Substitutions in a minibinder against a Pontibacter nitroreductase

The target is a nitroreductase from Pontibacter, possibly a single domain of it: MATSTENKIAVHQLIESRWSPRAFTNESVSEEQMETLFEAARWAPSAMNEQPWRFIYATKENREAFDKLFSCLVEGNSWAKNASALFITVAKKNYDFNGKLNSVALHDVGLATGNILLQATDMGLHVHLMGGYDAARAQVVLGIPEGFEPVAMGAVGYAGDPESLPEGLKTRELAPRQRKPLSELAFKGEWNQQ

The starting minibinder has 88 residues: GKPTPKEAKEAEKELNAILKKLKKLYKVAKAGGASDKLEKRVFRIYARAIKLEVPNPQYDKLFLKIRKVYFPYKEVYAEWKVAKAAAQ

Predicted structure:
């Protein structure tokens, strides 16, 4: 990993090493491995312990379900056809106890998804999250009921050879990882960006 | 179940009609006519297009034409929502 050597702050190796490949091998991902990812998600915190996250997934062994999920992706994410599994995250919009809008439902789904990313990394898997999908199609073809909304899709697999990607995607796959300076992201006391 | 040839042909006719209608609604939105009411109409016909295309994969290319109008429409609607919120 290429990082600045000045003022480096150490974090857990899973956080540093996690990355989002587009190239995947044809190695299978098992139902048990997918269940492990969603177990990690299940332990995320949530407001009022609402647990507003839902997941719909398929491994390539379930070809019909996999193709249904894939049909929701836009053309720019066609590379995800080669992933070993696909999933979609869904948010329950309202609290059960009072029916009111849960204004942090999407935030809490993001926390659960973060657990998936780290759990996958620990298992030697990789996850690529995608915002480029047809949410209306997902609601229709996956039977997502009123009161729930799609949040993001994800591709799961073992990292493959970037040479298997079209040139534009290969270039992005091989680009050094970059992060904004901490001073642009975290401010003491009040908004303060230099 | 798979649709009969007659049902598949009727799906094509309806998908073409949806494409024409969606293009008209998109022009309305671009011309300053975006609204929550228009969004409900657009979603209804787009959801219908999805339900027609799913059992009729031979029309995937026609559905992609519909999608190419739908996504630009969604951009216009999203911009309208931001502008509406700022004016309140």
């Amino acid at each position: 990993m290429a990082t600045s050597t000045e003022n480096k702050i150490a974090v857990h190796q899973l956080i540093e090493s996690r990355w989002s490949p587009r190239a995947f091998t044809n190695e299978s991902v098992s139902e048990e491995q997918m269940e492990t990812l969603f177990e990690a998600a299940r332990w995320a915190p949530s407001a009022m312990n609402e647990q507003p996250w839902r997941f719909i997934y398929a491994t390539k062994e379930n070809r019909e379900a996999f193709d249904k999920l894939f049909s929701c992706l836009v053309e720019g994410n066609s590379w995800a056809k080669n992933a070993s599994a696909l999933f979609i995250t869904v948010a329950k919009k309202n609290y059960d106890f009072n029916g009111k809008l849960n204004s942090v439902a999407l935030h809490d789904v993001g926390l659960a998804t973060g657990n998936i990313l780290l759990q996958a990394t620990d298992m030697g898997l990789h996850v690529h999250l995608m915002g480029g999908y047809d949410a209306a199609r997902a609601q229709v073809v996956l039977g997502i009921p009123e009161g729930f909304e799609p949040v993001a899709m994800g591709a799961v697999g073992y990292a493959g050879d970037p040479e298997s990607l079209p040139e534009g995607l290969k270039t992005r796959e091989l680009a050094p990882r970059q992060r904004k300076p901490l001073s642009e992201l975290a401010f003491k006391g009040e908004w303060n960006q230099q | 179940g798979k649709p009969t040839p007659k049902e598949a042909k009727e799906a094509e006719k309806e998908l073409n009609a949806i494409l024409k209608k969606l293009k008209k609604l998109y022009k309305v939105a671009k011309a300053g006519g975006a609204s929550d009411k228009l969004e409900k109409r657009v979603f209804r016909i787009y959801a219908r297009a999805i339900k027609l295309e799913v059992p009729n994969p031979q029309y995937d290319k026609l559905f992609l034409k519909i999608r190419k109008v739908y996504f630009p429409y969604k951009e216009v609607y999203a911009e309208w929502k931001v502008a509406k919120a700022a004016a309140q």

The site on the target combines helix residues (Ser71, Ala136, Arg137, Gln139, Val140 and Val141) with loop residues (Leu73, Val74, Tyr133 and Asp134), setting small nonpolar side chains around two opposite charges. The binder faces it with its second and third helices. All structures and outcomes here come from computation, and none from measured affinity. Each design is compared with the parent sequence, meaning the best one so far.

The first design changes glutamate 53 to tyrosine in the binder's second helix, where Glu53 forms a salt bridge with target Arg137. The substitution is predicted to weaken binding. The variant has no reliable placement on the target, so its contacts are unknown, but a neutral ring cannot supply the lost charge pair, which is the likely cost.

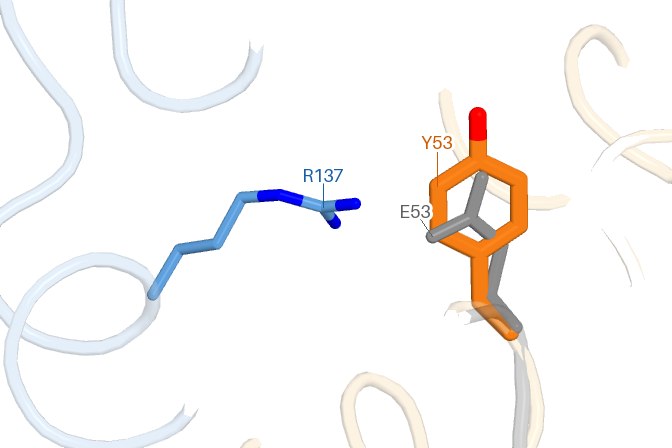
Glutamate 53 to tyrosine, overlaid on the parent's pose, with the old side chain gray, the new one orange and target Arg137 blue. Dashes in these pictures mark polar contacts in a single prediction; the text follows the consensus of the predictions, so the two can differ.

On the same helix, changing alanine 47 to leucine enlarges a residue that only grazes target Val140. Binding is predicted to weaken, and the bound arrangement becomes uncertain. There may be too little room here for a larger, branched side chain.

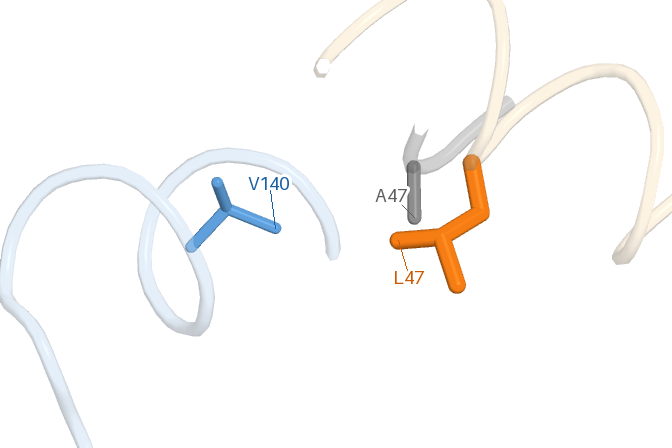
Alanine 47 to leucine, beside target Val140.

Binder Tyr46 lies against target Asp134 and Ala136 and forms a hydrogen bond with the aspartate. Changing tyrosine 46 to phenylalanine is predicted to weaken binding. No dependable complex emerges, but since only the hydroxyl is removed, its hydrogen bond probably matters.

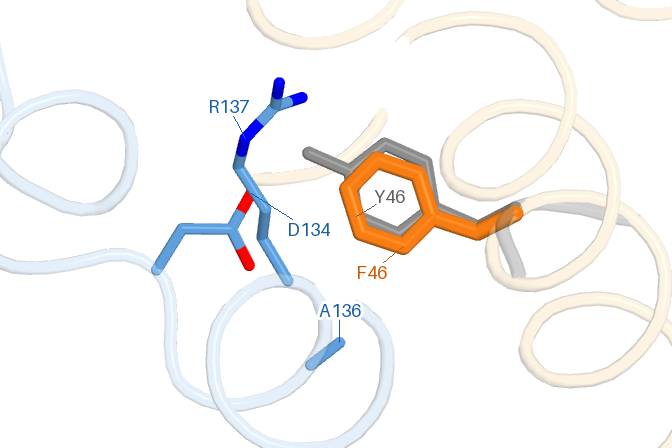
Tyrosine 46 to phenylalanine, overlaid on the parent's pose, with target Asp134, Ala136 and Arg137.

The next design pairs tyrosine 46 to histidine with arginine 67 to histidine. Like Tyr46, Arg67 on the binder's third helix rests against target Asp134. It forms a salt bridge there and a hydrogen bond to the backbone of target Ser71, while lying near the like charge of target Arg137. Together the substitutions are predicted to weaken binding, and they leave the pose in doubt. Shorter, mostly neutral histidines may serve the aspartate poorly, although their separate effects cannot be told apart.

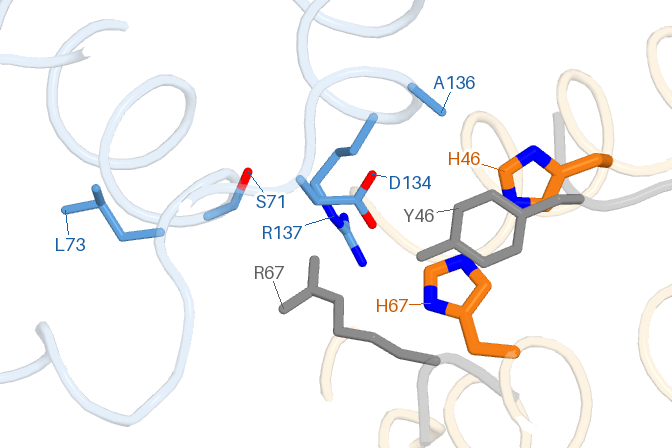
Tyrosine 46 to histidine and arginine 67 to histidine, with target Ser71, Leu73, Asp134, Ala136 and Arg137.

Phenylalanine 43 to isoleucine replaces a second-helix ring that covers target Ala136. This is predicted to weaken binding. The new contacts cannot be trusted, but a broad ring plausibly covers the small alanine better than a shorter, branched group.

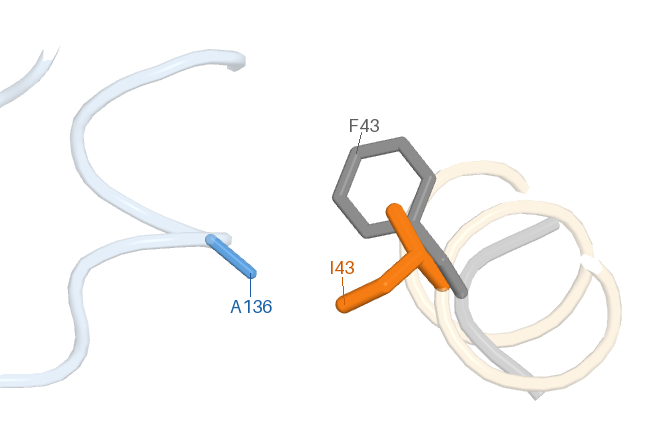
Phenylalanine 43 to isoleucine, beside target Ala136.

Another design combines leucine 19 to lysine in the first helix with lysine 37 to glutamate in the second. Neither original residue keeps contact with the target. The pair is predicted to strengthen binding greatly, and both substitutions enter the parent sequence. The new residues also lack steady contacts, so the interface does not explain the gain. An effect on the binder's own fold or charge distribution is possible, and neither substitution can be credited alone.

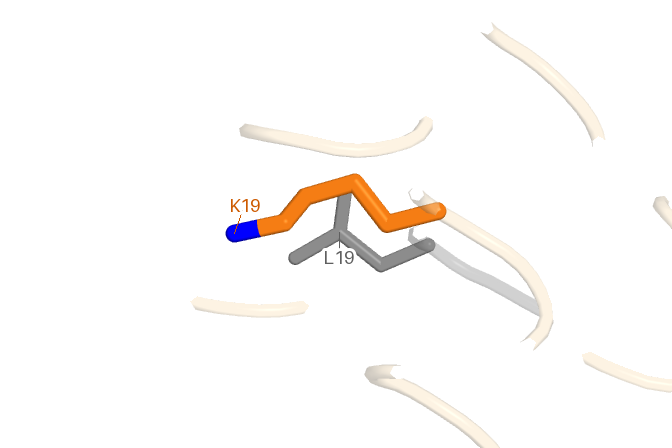
Leucine 19 to lysine, with no target residue near enough to draw.

In this new parent, alanine 8 to serine alters a first-helix residue with no lasting target contact. It is predicted to weaken binding sharply, and the binder is no longer placed with confidence. Contacts offer no explanation, though serine favors helices less than alanine does and may unsettle the fold.

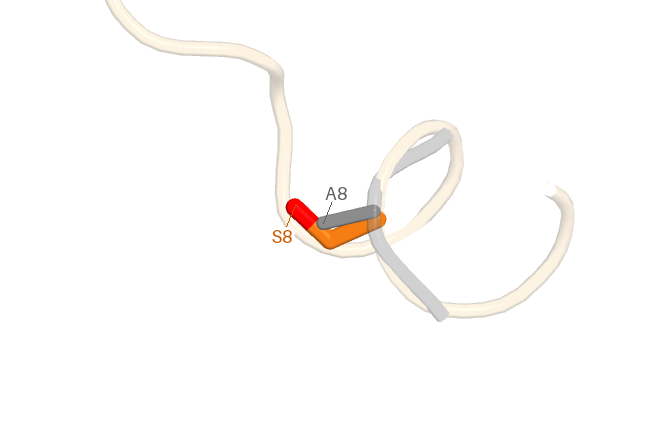
Alanine 8 to serine, with no target residue close enough to show.

Binder Arg67 still rests on target Asp134 and pairs with its charge, near target Arg137, although the hydrogen bond to target Ser71 is absent in this parent. Changing arginine 67 to glutamine is predicted to weaken binding greatly. With no trustworthy pose the reason is an inference: losing the salt bridge seems to outweigh any relief from repulsion between the arginines.

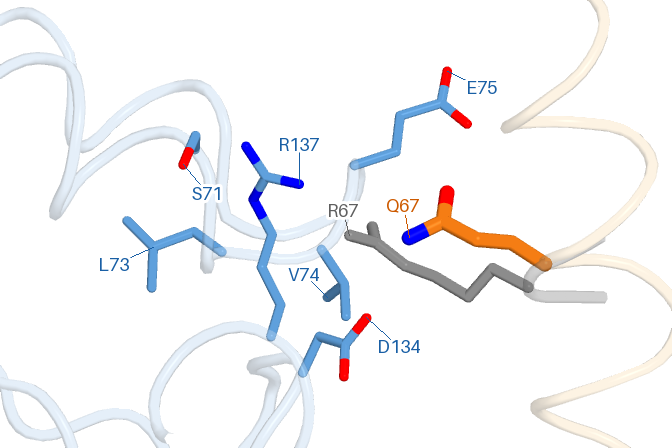
Arginine 67 to glutamine, with target Ser71, Leu73, Val74, Glu75, Asp134 and Arg137.

Phenylalanine 43 to tyrosine, together with tyrosine 46 to phenylalanine, moves a hydroxyl between two binder rings that touch target Ala136, taking it from the one bonded to target Asp134. Binding is predicted to weaken substantially, with no clear docking arrangement. This fits the earlier loss of the Tyr46 hydroxyl, but the effect of Tyr43 alone is unknown.

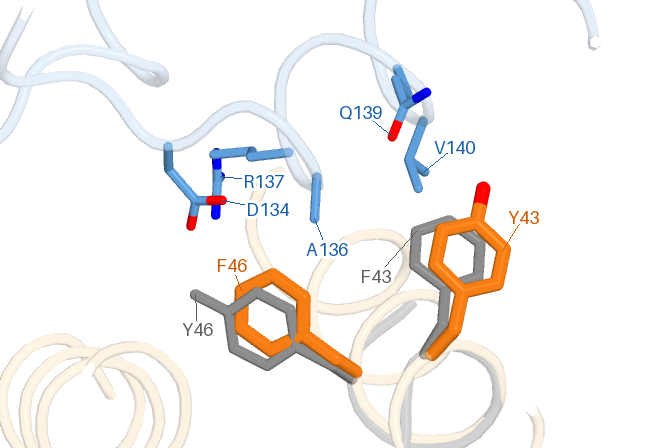
Phenylalanine 43 to tyrosine and tyrosine 46 to phenylalanine, overlaid on the parent's pose, with target Asp134, Ala136, Arg137, Gln139 and Val140.

Next come glutamate 53 to leucine and phenylalanine 71 to isoleucine. Binder Glu53 pairs with target Arg137, while Phe71 on the third helix leans on target Val74 and Asp134. The design is predicted to weaken binding by a wide margin. Its contacts are unresolved, and the missing charge, the missing ring or both could be responsible.

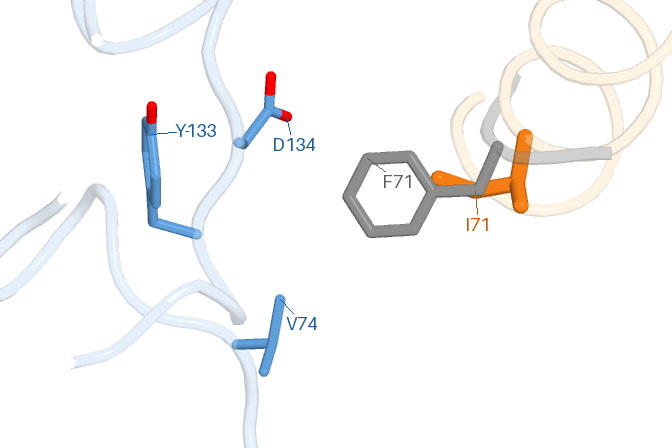
Phenylalanine 71 to isoleucine, with target Val74, Tyr133 and Asp134.

Phe63, on the binder's third helix, only brushes target Asp134 and Arg137. Changing phenylalanine 63 to methionine is predicted to weaken binding severely and gives no reliable complex. Such light contacts hardly explain the loss. The ring may instead brace the binder's helices or neighboring interface side chains.

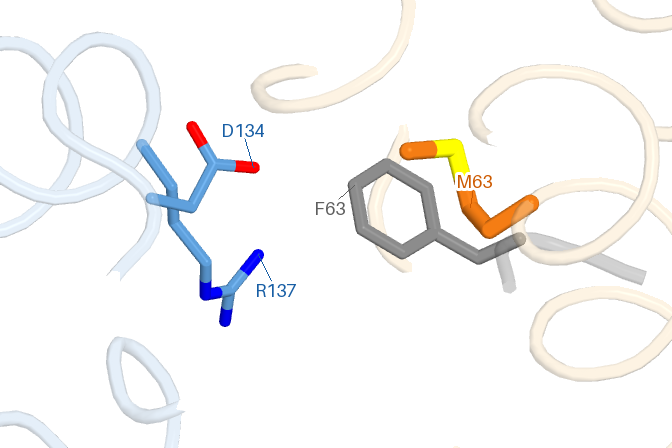
Phenylalanine 63 to methionine, near target Asp134 and Arg137.

Phenylalanine 63 to glutamate, with arginine 67 to glutamine, replaces both that lightly touching ring and the salt-bridge partner of target Asp134. The combination is predicted to weaken binding greatly, and its placement is uncertain. Gln67 was already very costly alone, so this says little about Glu63, although an acid near the target's aspartate could be repelled.

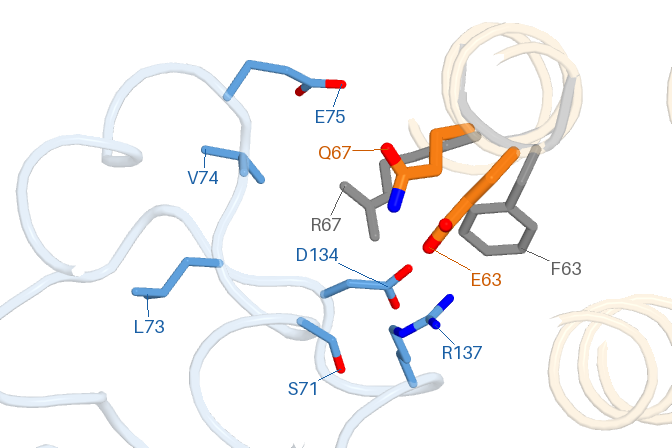
Phenylalanine 63 to glutamate and arginine 67 to glutamine, overlaid on the parent's pose, with target Ser71, Leu73, Val74, Glu75, Asp134 and Arg137.

Isoleucine 50 to valine trims one carbon from a second-helix residue nestled against target Arg137 and Val140. Binding is predicted to weaken sharply. No firm pose is available, but valine keeps the nonpolar, branched character, which suggests that the extra reach of isoleucine is what counts.

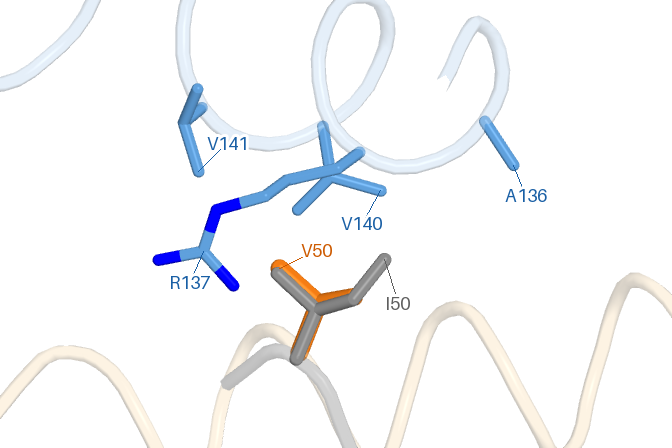
Isoleucine 50 to valine, with target Ala136, Arg137, Val140 and Val141.

Aspartate 60 to lysine reverses a third-helix charge that has no steady partner on the target. It is predicted to strengthen binding and is carried forward in the parent sequence. Lys60 forms a salt bridge with target Glu75. The gain plausibly comes from offering that acid a long, positive side chain in place of a short, negative one.

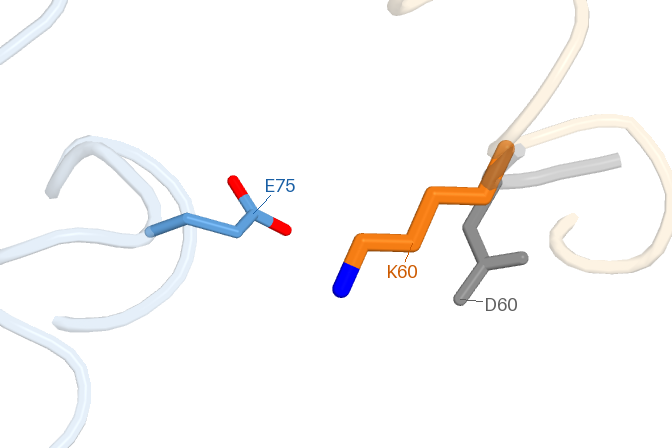
Aspartate 60 to lysine, with target Glu75.

Binder Lys51, on the second helix, lies against target Val140. Changing lysine 51 to phenylalanine is predicted to weaken binding greatly. Phe51 still touches the valine, so the contacts do not account for the result. Lysine may suit the position because its flexible carbon chain can meet the valine while its charged tip stays in water.

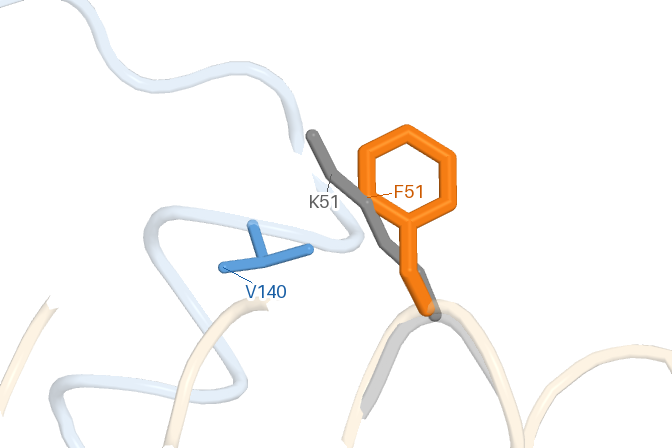
Lysine 51 to phenylalanine, beside target Val140.

Glutamate 53 to alanine and phenylalanine 63 to leucine together alter the charge partner of target Arg137 and the ring that skims target Asp134 and Arg137. They are predicted to weaken binding substantially, leaving no credible pose. The result agrees with earlier designs at both positions, without showing which substitution costs more.

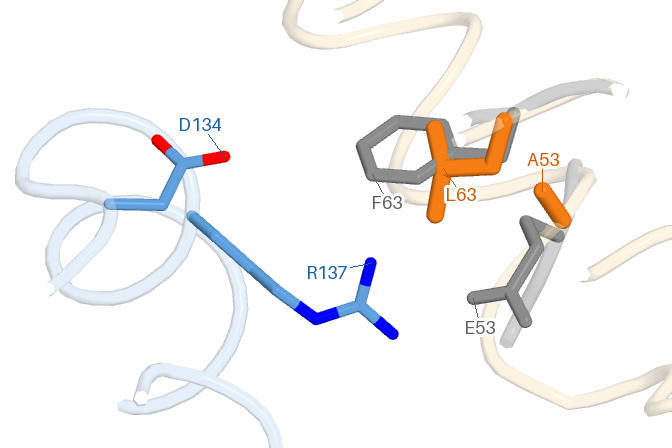
Glutamate 53 to alanine and phenylalanine 63 to leucine, overlaid on the parent's pose, with target Asp134 and Arg137.

Proline 55 to lysine changes a second-helix residue with no persistent target contact. This substitution is predicted to strengthen binding and is kept. Lys55 has no steady contact either, so the cause appears indirect. Replacing proline restores a backbone hydrogen-bond donor and may make the helix more regular.

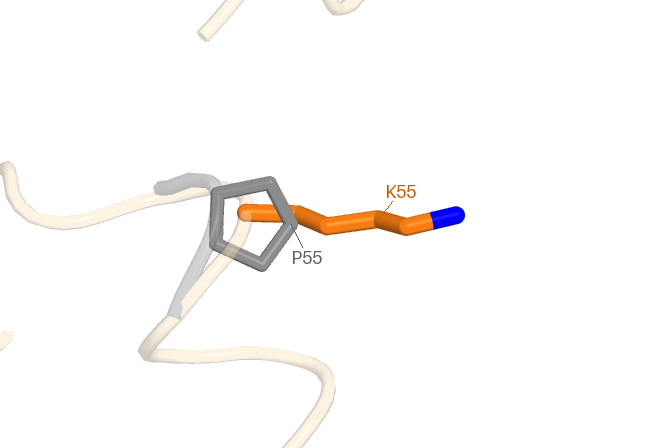
Proline 55 to lysine, with no target residue near enough to appear.

The best design overall carries leucine 19 to lysine, lysine 37 to glutamate, proline 55 to lysine and aspartate 60 to lysine: GKPTPKEAKEAEKELNAIKKKLKKLYKVAKAGGASDELEKRVFRIYARAIKLEVKNPQYKKLFLKIRKVYFPYKEVYAEWKVAKAAAQ

Together these substitutions are predicted to strengthen binding greatly over the start, and the interface is modelled with confidence. The starting interface residues all remain, and binder Ile50 and Tyr70 now also lie against target Ala136. The bridge from binder Lys60 to target Glu75 is not among the final contacts, so it is less certain than the other charge pairs.

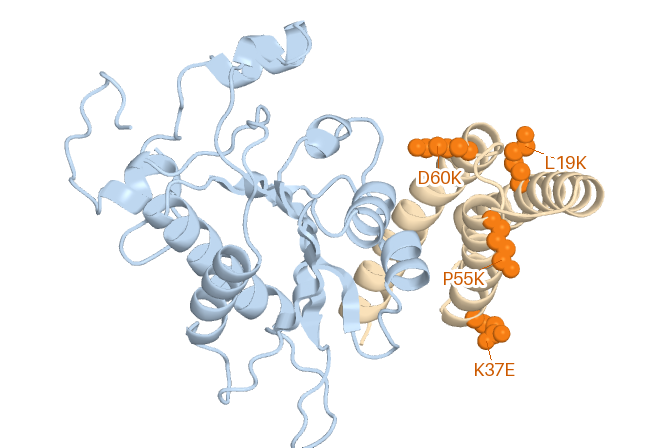
The final complex, with the target pale blue, the binder pale orange and side chains that differ from the start as orange spheres.

Against this target, the predictions favor a binder that answers both central charges: Arg67 and the hydroxyl of Tyr46 for target Asp134, and Glu53 for target Arg137. Around them they favor closely fitted side chains, with the Phe43 ring on target Ala136, the full length of Ile50 against target Arg137 and Val140, and small Ala47 and flexible Lys51 beside that valine. Binder Tyr70 and Phe71 add aromatic contacts, although neither was varied alone.

The predictions disfavor removing those polar partners, shortening the packing residues, putting bulkier nonpolar groups at binder positions 47 and 51, or replacing binder Phe63 and Ala8, however little they touch the target. The predicted gains lie outside the original contacts, in lysines at binder positions 55 and 60 and in Lys19 and Glu37 taken together.